Mutations in a minibinder designed against a Bacteroidales DUF86 protein

The target is a DUF86 domain-containing protein from Bacteroidales.

Target sequence: MREEIRNVGRLEHMLQAINVLLEYRDKYSETDIKNDPILFFGFAKHIEIIGEAAYKLTLEYKAQHKEAPWAPIEKMRHILVHGYYKIDKDSVMQVLKEDIEPLKPIIQKLFDEELEKHKDEI

Starting binder sequence: SELEKLRRFLAEYDGPSDRREAVELAIKSMALRRALQATAGEPPDIAKLREAIELLRELEPIASEGSREQYRIVREAAEERLAEAEQ

All structures and effects on binding described here are computed, and none has been tested by experiment.

1. The first mutant changes K to E at position 28, in binder helix 2. K28 packs on target I49 and forms salt bridges with E48 and E52, but lies near the like-charged K45. Predicted affinity is about the same, and the starting design remains the incumbent, the best design so far. E28 pairs with target K45 but sits close to E48, so in this patch of mixed charge the reversal probably trades one attraction and repulsion for another.

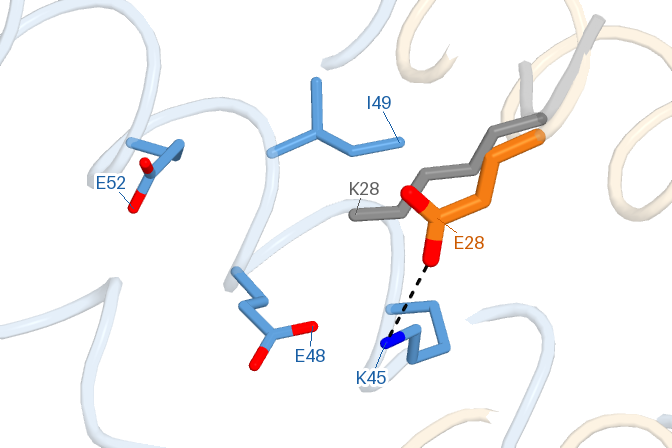
Binder K to E at position 28 beside target K45, E48, I49 and E52, with the old side chain gray, the new one orange and target residues blue. These views use one predicted model apiece and draw its polar contacts as dashes; the text counts only contacts that most of the models share.

2. Two mutations come together, T to S at position 39 and A to L at position 77. T39 hydrogen-bonds to target Y28 and packs on I38, while A77, in helix 4, rests against target P37 and I38. The predicted effect is strongly negative, and both are dropped. The complex cannot be modeled reliably, and this mutant alone cannot show which mutation is responsible.

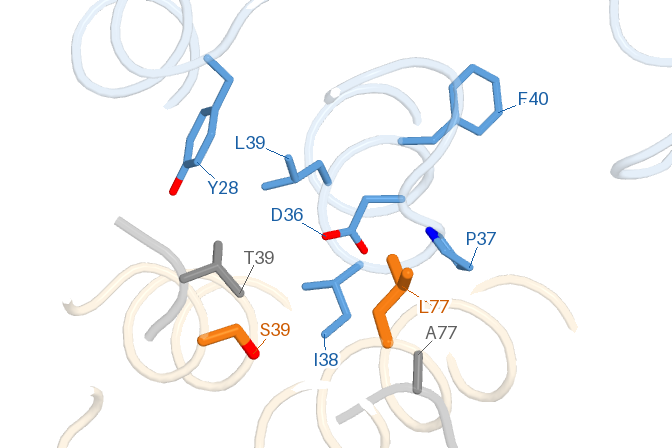
Binder T to S at position 39 and A to L at position 77, laid onto the earlier pose, near target Y28, P37 and I38.

3. L to F at position 32 is combined with A to L at position 77. L32 lies against target K45, and A77 against P37 and I38. The mutant comes out far behind in the prediction and is set aside. Again no dependable binding arrangement emerges, which casts suspicion on the shared L77.

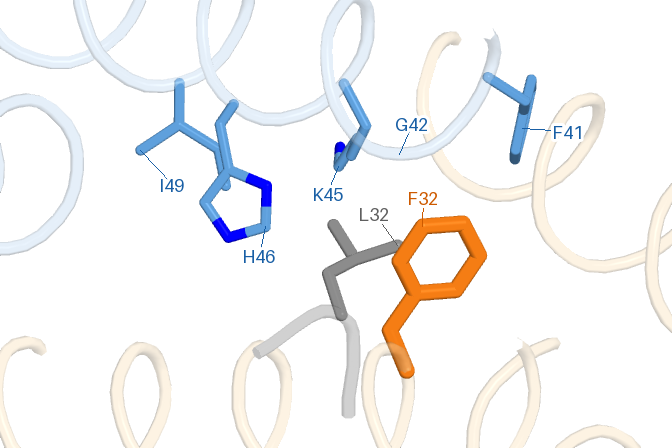
Binder L to F at position 32, with target F41, G42, K45, H46 and I49.

4. A to L at position 77 is made alone, replacing the methyl group that meets target P37 and I38. This mutant is expected to be a much weaker binder and is not kept. Its placement on the target is also uncertain. Leucine is thus sufficient to cause the predicted loss, probably because the surfaces approach too closely here for a larger side chain.

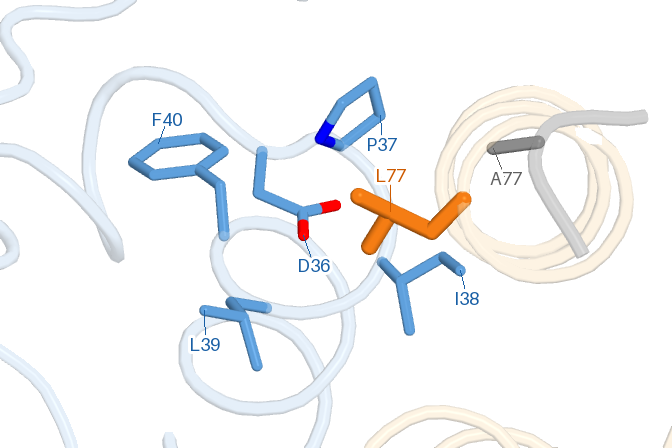
Binder A to L at position 77, laid onto the earlier pose, beside target residues D36 to F40.

5. A to D at position 22 alters a helix 2 residue with no consistent target contact. Predicted affinity is higher, and the mutant becomes the incumbent. D22 only grazes target R10, H13 and K56, but a carboxylate near these basic groups may be attracted to them even without close packing.

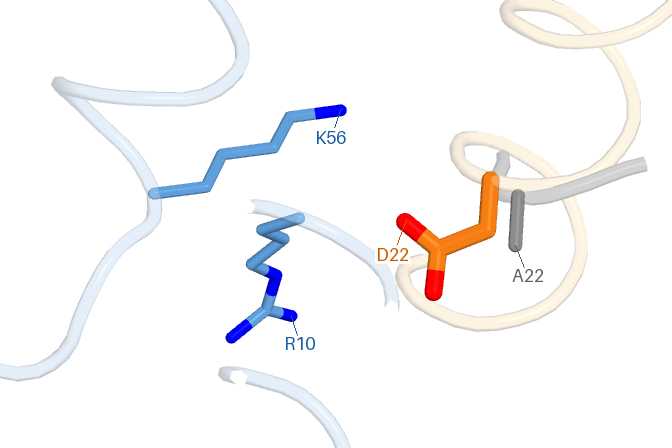
Binder A to D at position 22, with target R10 and K56.

6. E to I at position 21 replaces the salt-bridge partner of target K56. The prediction hardly moves, so E21 stays. I21 packs on K56, and binder L25 shifts from target I49 to E52. Contact with the lysine's hydrocarbon stem may compensate for the lost ion pair.

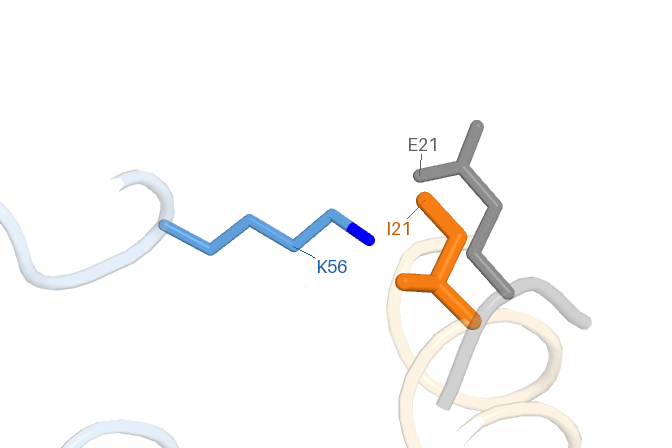
Binder E to I at position 21, with target K56.

7. The next mutation is Q to M at position 37, where glutamine lies against target Y24. The mutant is predicted to bind about as tightly as the incumbent and is not adopted. Methionine meets the same ring, suggesting that the amide contributes nothing special.

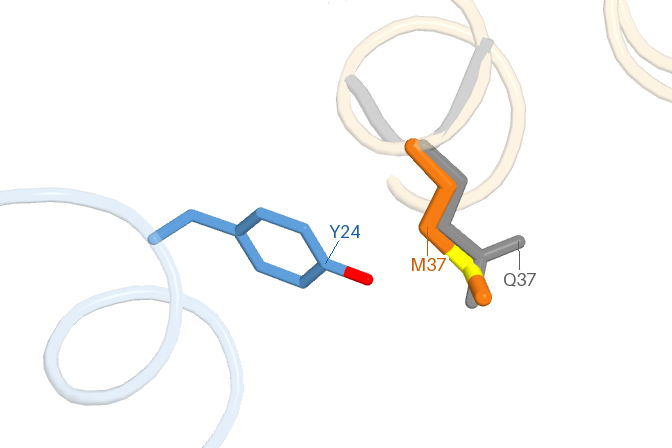
Binder Q to M at position 37, with target Y24.

8. S to A at position 29 removes a hydroxyl from a residue that only brushes target H46 and I49. The predicted effect is neutral, and serine is retained. Alanine makes the same faint contacts, so the hydroxyl appears dispensable.

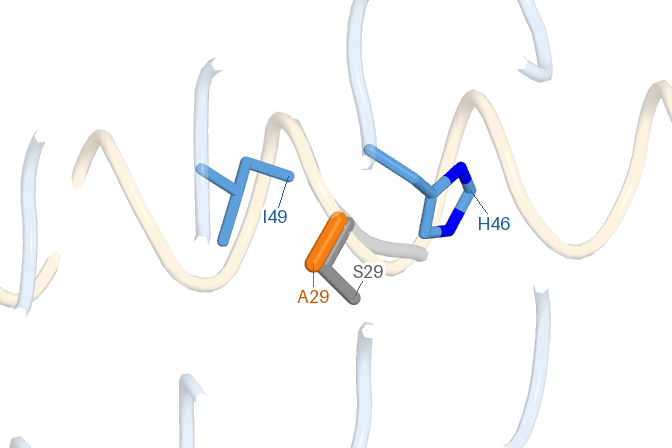
Binder S to A at position 29, with target H46 and I49.

9. L to F at position 32 is now made alone. In the incumbent, L32 packs on target G42 and K45. The mutant is predicted to bind more tightly and takes over as incumbent, carrying D22 and F32. The ring keeps both contacts and reaches target F41, although hydrogen bonds from binder L36 to target Y28 and binder S67 to target K45 disappear. Glycine leaves room on a helix surface, and phenylalanine probably fills it better. The result supports blaming L77 in mutant 3.

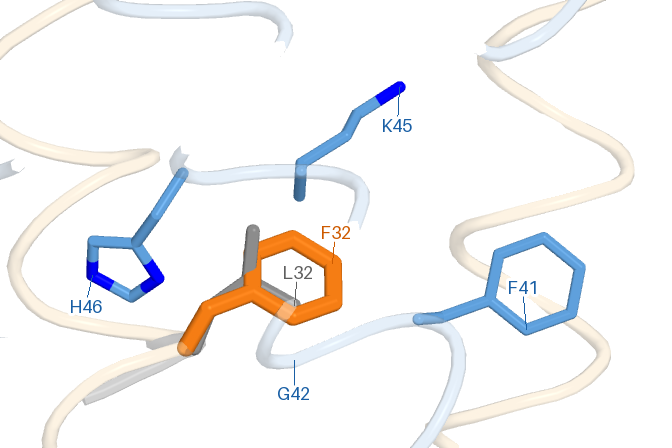
Binder L to F at position 32, with target F41, G42, K45 and H46.

10. Q to W at position 70 changes a helix 4 residue that packs on target F41 and L80 and hydrogen-bonds to K45. Predicted affinity is much lower, and Q70 stays. Tryptophan preserves the packing but loses the hydrogen bond, and binder K28 loses its salt bridge to target E52. New contacts, from binder Y71 to target K45 and binder I73 to target Y84, do not compensate. The site seems to prefer a slender side chain with a hydrogen-bond acceptor.

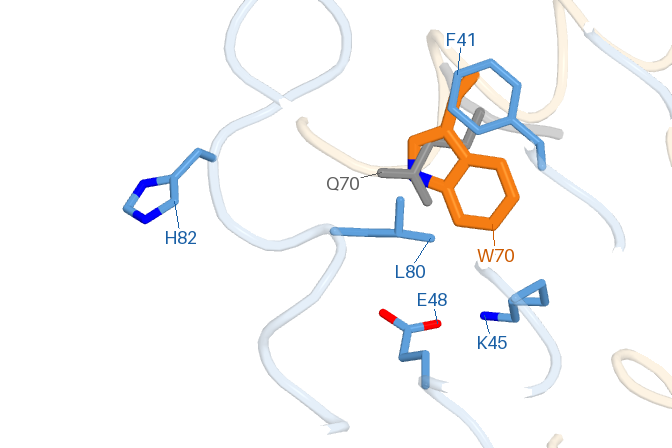
Binder Q to W at position 70, with target F41, K45, E48, L80 and H82.

11. D to A at position 22 restores the starting residue. In the present incumbent, D22 forms a salt bridge with target R10. The predicted effect is large and negative, so aspartate is kept. Alanine makes no lasting contact, and binder R81 no longer packs on target I38. Together with mutant 5, this points to the value of an acid facing R10.

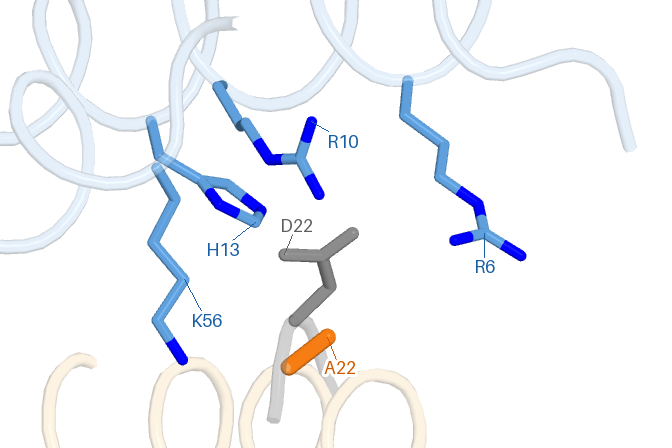
Binder D to A at position 22, with target R6, R10, H13 and K56.

12. S to G at position 29 removes a side chain in marginal contact with target H46 and I49. Predicted affinity is essentially unchanged, as is the incumbent. Glycine stays just within reach of both residues, and these small side chains appear interchangeable here.

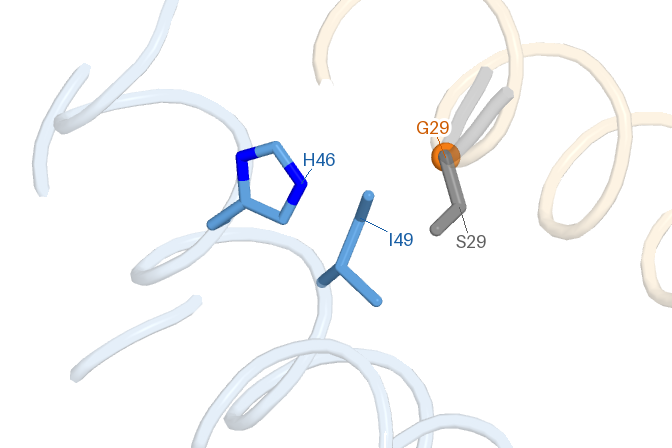
Binder S to G at position 29, with target H46 and I49.

13. A to P at position 26 falls within helix 2, where alanine lightly touches target H13. The mutant comes out level in the prediction and is not carried forward. Proline packs on H13, and contacts elsewhere are both gained and lost. Any benefit may be offset by proline's tendency to strain a helix.

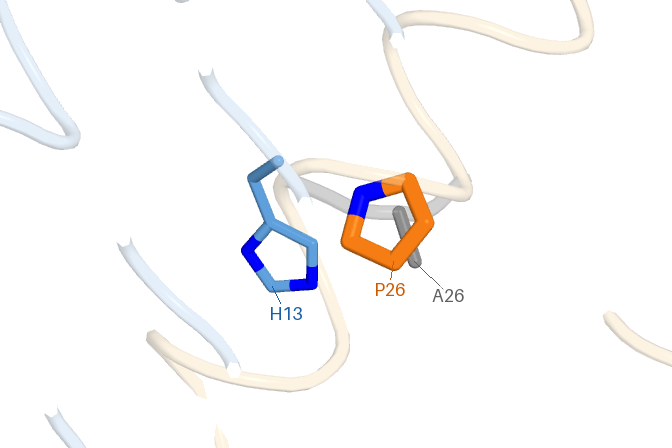
Binder A to P at position 26, with target H13.

14. A to S at position 35 accompanies I to V at position 73. A35 skims target I38, and I73 packs on target F41. The pair has no clear predicted effect and is left out. S35 lies loosely by target I38 and G42, while the shorter V73 just reaches P37 and F41. Full packing at 73 may be unnecessary, though the two effects could cancel.

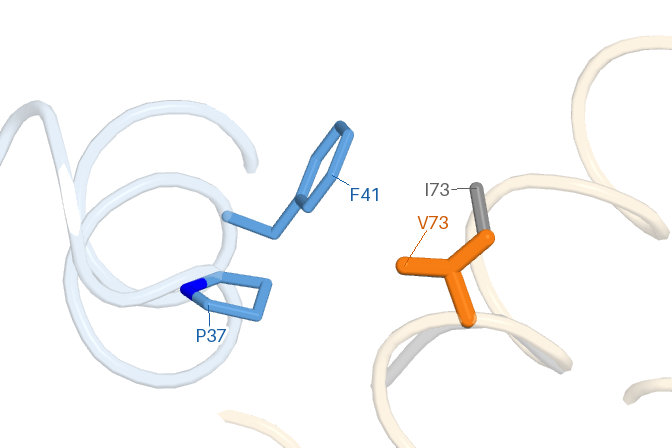
Binder I to V at position 73, with target P37 and F41.

15. This mutant has Q to I at position 37 and S to D at position 67. Q37 rests on target Y24, and S67 is at the edge of contact with target K45. It is expected to be neither a stronger nor a weaker binder, and the incumbent stands. I37 keeps the tyrosine contact. D67 forms a salt bridge with target K45 but approaches E48, a likely trade-off resembling that in mutant 1.

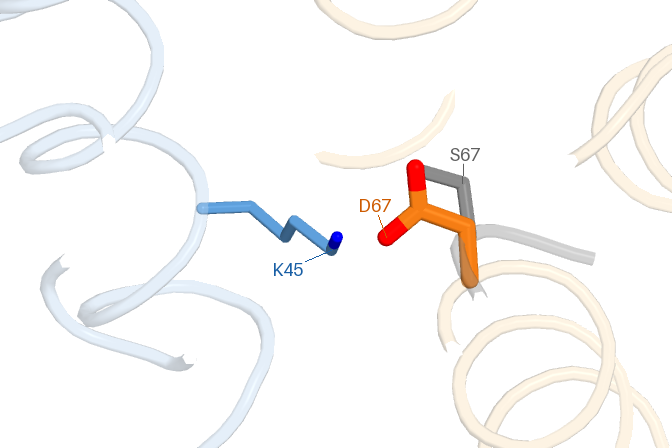
Binder S to D at position 67, with target K45.

16. R to N at position 81 replaces a helix 4 residue that forms a salt bridge with target D36 and packs on I38. The mutant is predicted to bind more weakly, so R81 remains. Short, neutral asparagine loses the bridge and scarcely reaches I38, suggesting that arginine's charge and length are both useful.

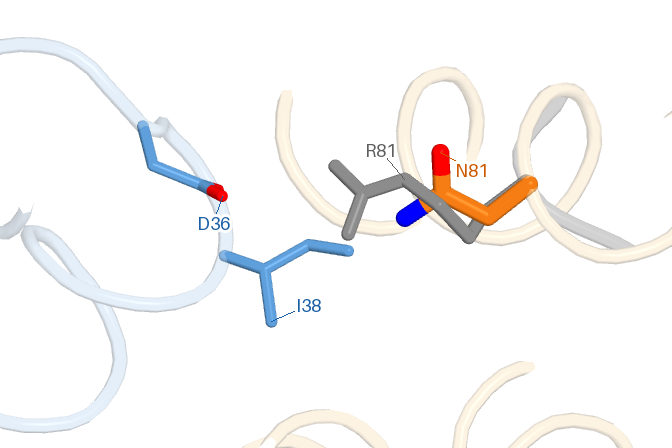
Binder R to N at position 81, with target D36 and I38.

17. E to D at position 21 is paired with S to W at position 67. E21 forms a salt bridge with target K56, and S67 grazes target K45. The mutant comes out behind in the prediction and is discarded. D21 keeps the bridge. W67 packs on target K45, E48 and L80, while binder Q70 loses L80 and binder R81 loses target I38. Crowding by tryptophan is plausible, but neither mutation is tested alone.

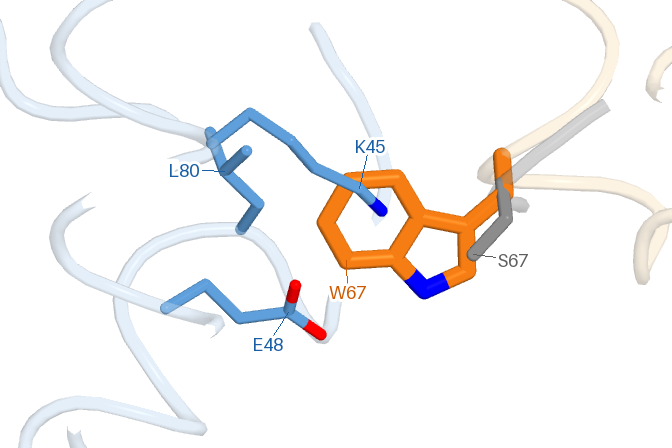
Binder S to W at position 67, with target K45, E48 and L80.

18. E to Q at position 24 is made with S to G at position 29. Binder E24 has no regular partner on the target, and S29 brushes target H46 and I49. Predicted affinity is higher, and both mutations enter the incumbent. Q24 also lacks a partner, and G29 only skims target K45, H46 and I49. Binder D22 gains a salt bridge to target R6 and binder I73 reaches target P37, while some helix 2 packing is lost. Since G29 alone was neutral, the gain may come from Q24 or from the combination; their own contacts do not explain it.

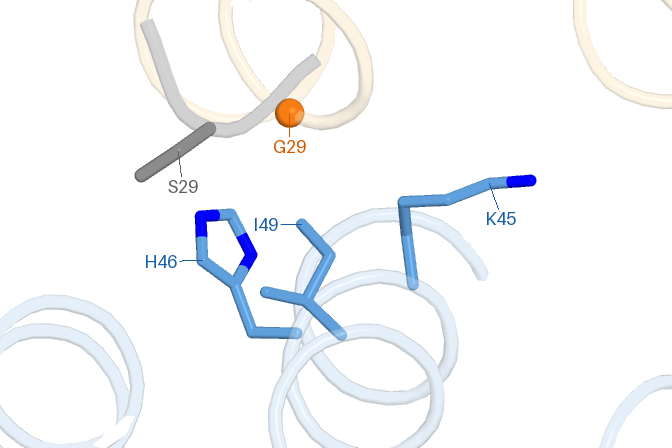
Binder S to G at position 29, with target K45, H46 and I49.

19. A to L at position 77 is tried on this incumbent, where A77 still packs on target P37 and I38. The mutant is expected to be a far weaker binder, and alanine stays. Leucine now has a modeled position against the same two residues, but binder I73 loses target P37 and binder D22 loses target R6. Despite some contacts gained elsewhere, the extra bulk probably disturbs the fit.

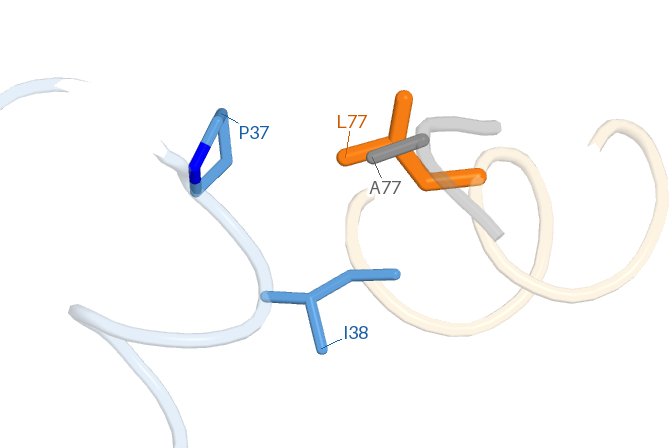
Binder A to L at position 77, with target P37 and I38.

The best design overall is mutant 18, which carries D22, Q24, G29 and F32 and is predicted to bind much more tightly than the starting design.

Final binder sequence: SELEKLRRFLAEYDGPSDRREDVQLAIKGMAFRRALQATAGEPPDIAKLREAIELLRELEPIASEGSREQYRIVREAAEERLAEAEQ

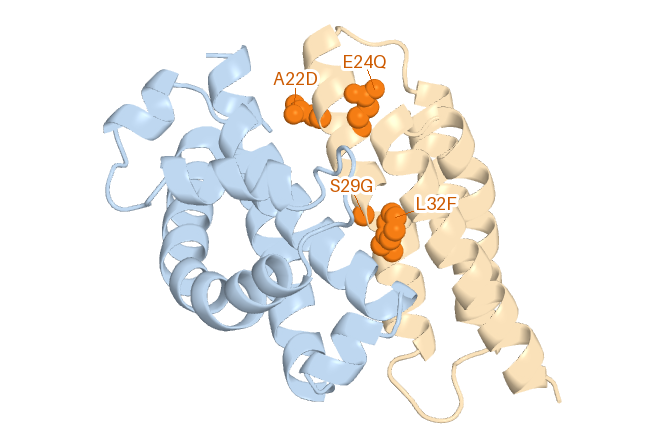
The final complex, with the target pale blue, the binder pale orange and side chains that differ from the start as orange spheres.

The predictions favor a binder whose helices 2 and 4 cover the target surface around P37, I38, F41, G42 and K45, with complementary charges on either side. They favor an acid at binder position 22 facing target R6 and R10, phenylalanine at 32 against F41 and K45, glutamine at 70 hydrogen-bonded to K45, a small residue at 77 against P37 and I38, and arginine at 81 paired with D36. Binder D18, L25, L36 and V74 also contact the target but were never varied. Q24 and G29 are favored as a pair, while positions 21 and 37 accept hydrophobic replacements with little predicted change.

The predictions argue against leucine at 77, tryptophan at 70, loss of the charge at 22 or 81 and, less certainly, tryptophan at 67. Acids aimed at target K45 bring no predicted gain, probably because E48 lies so close.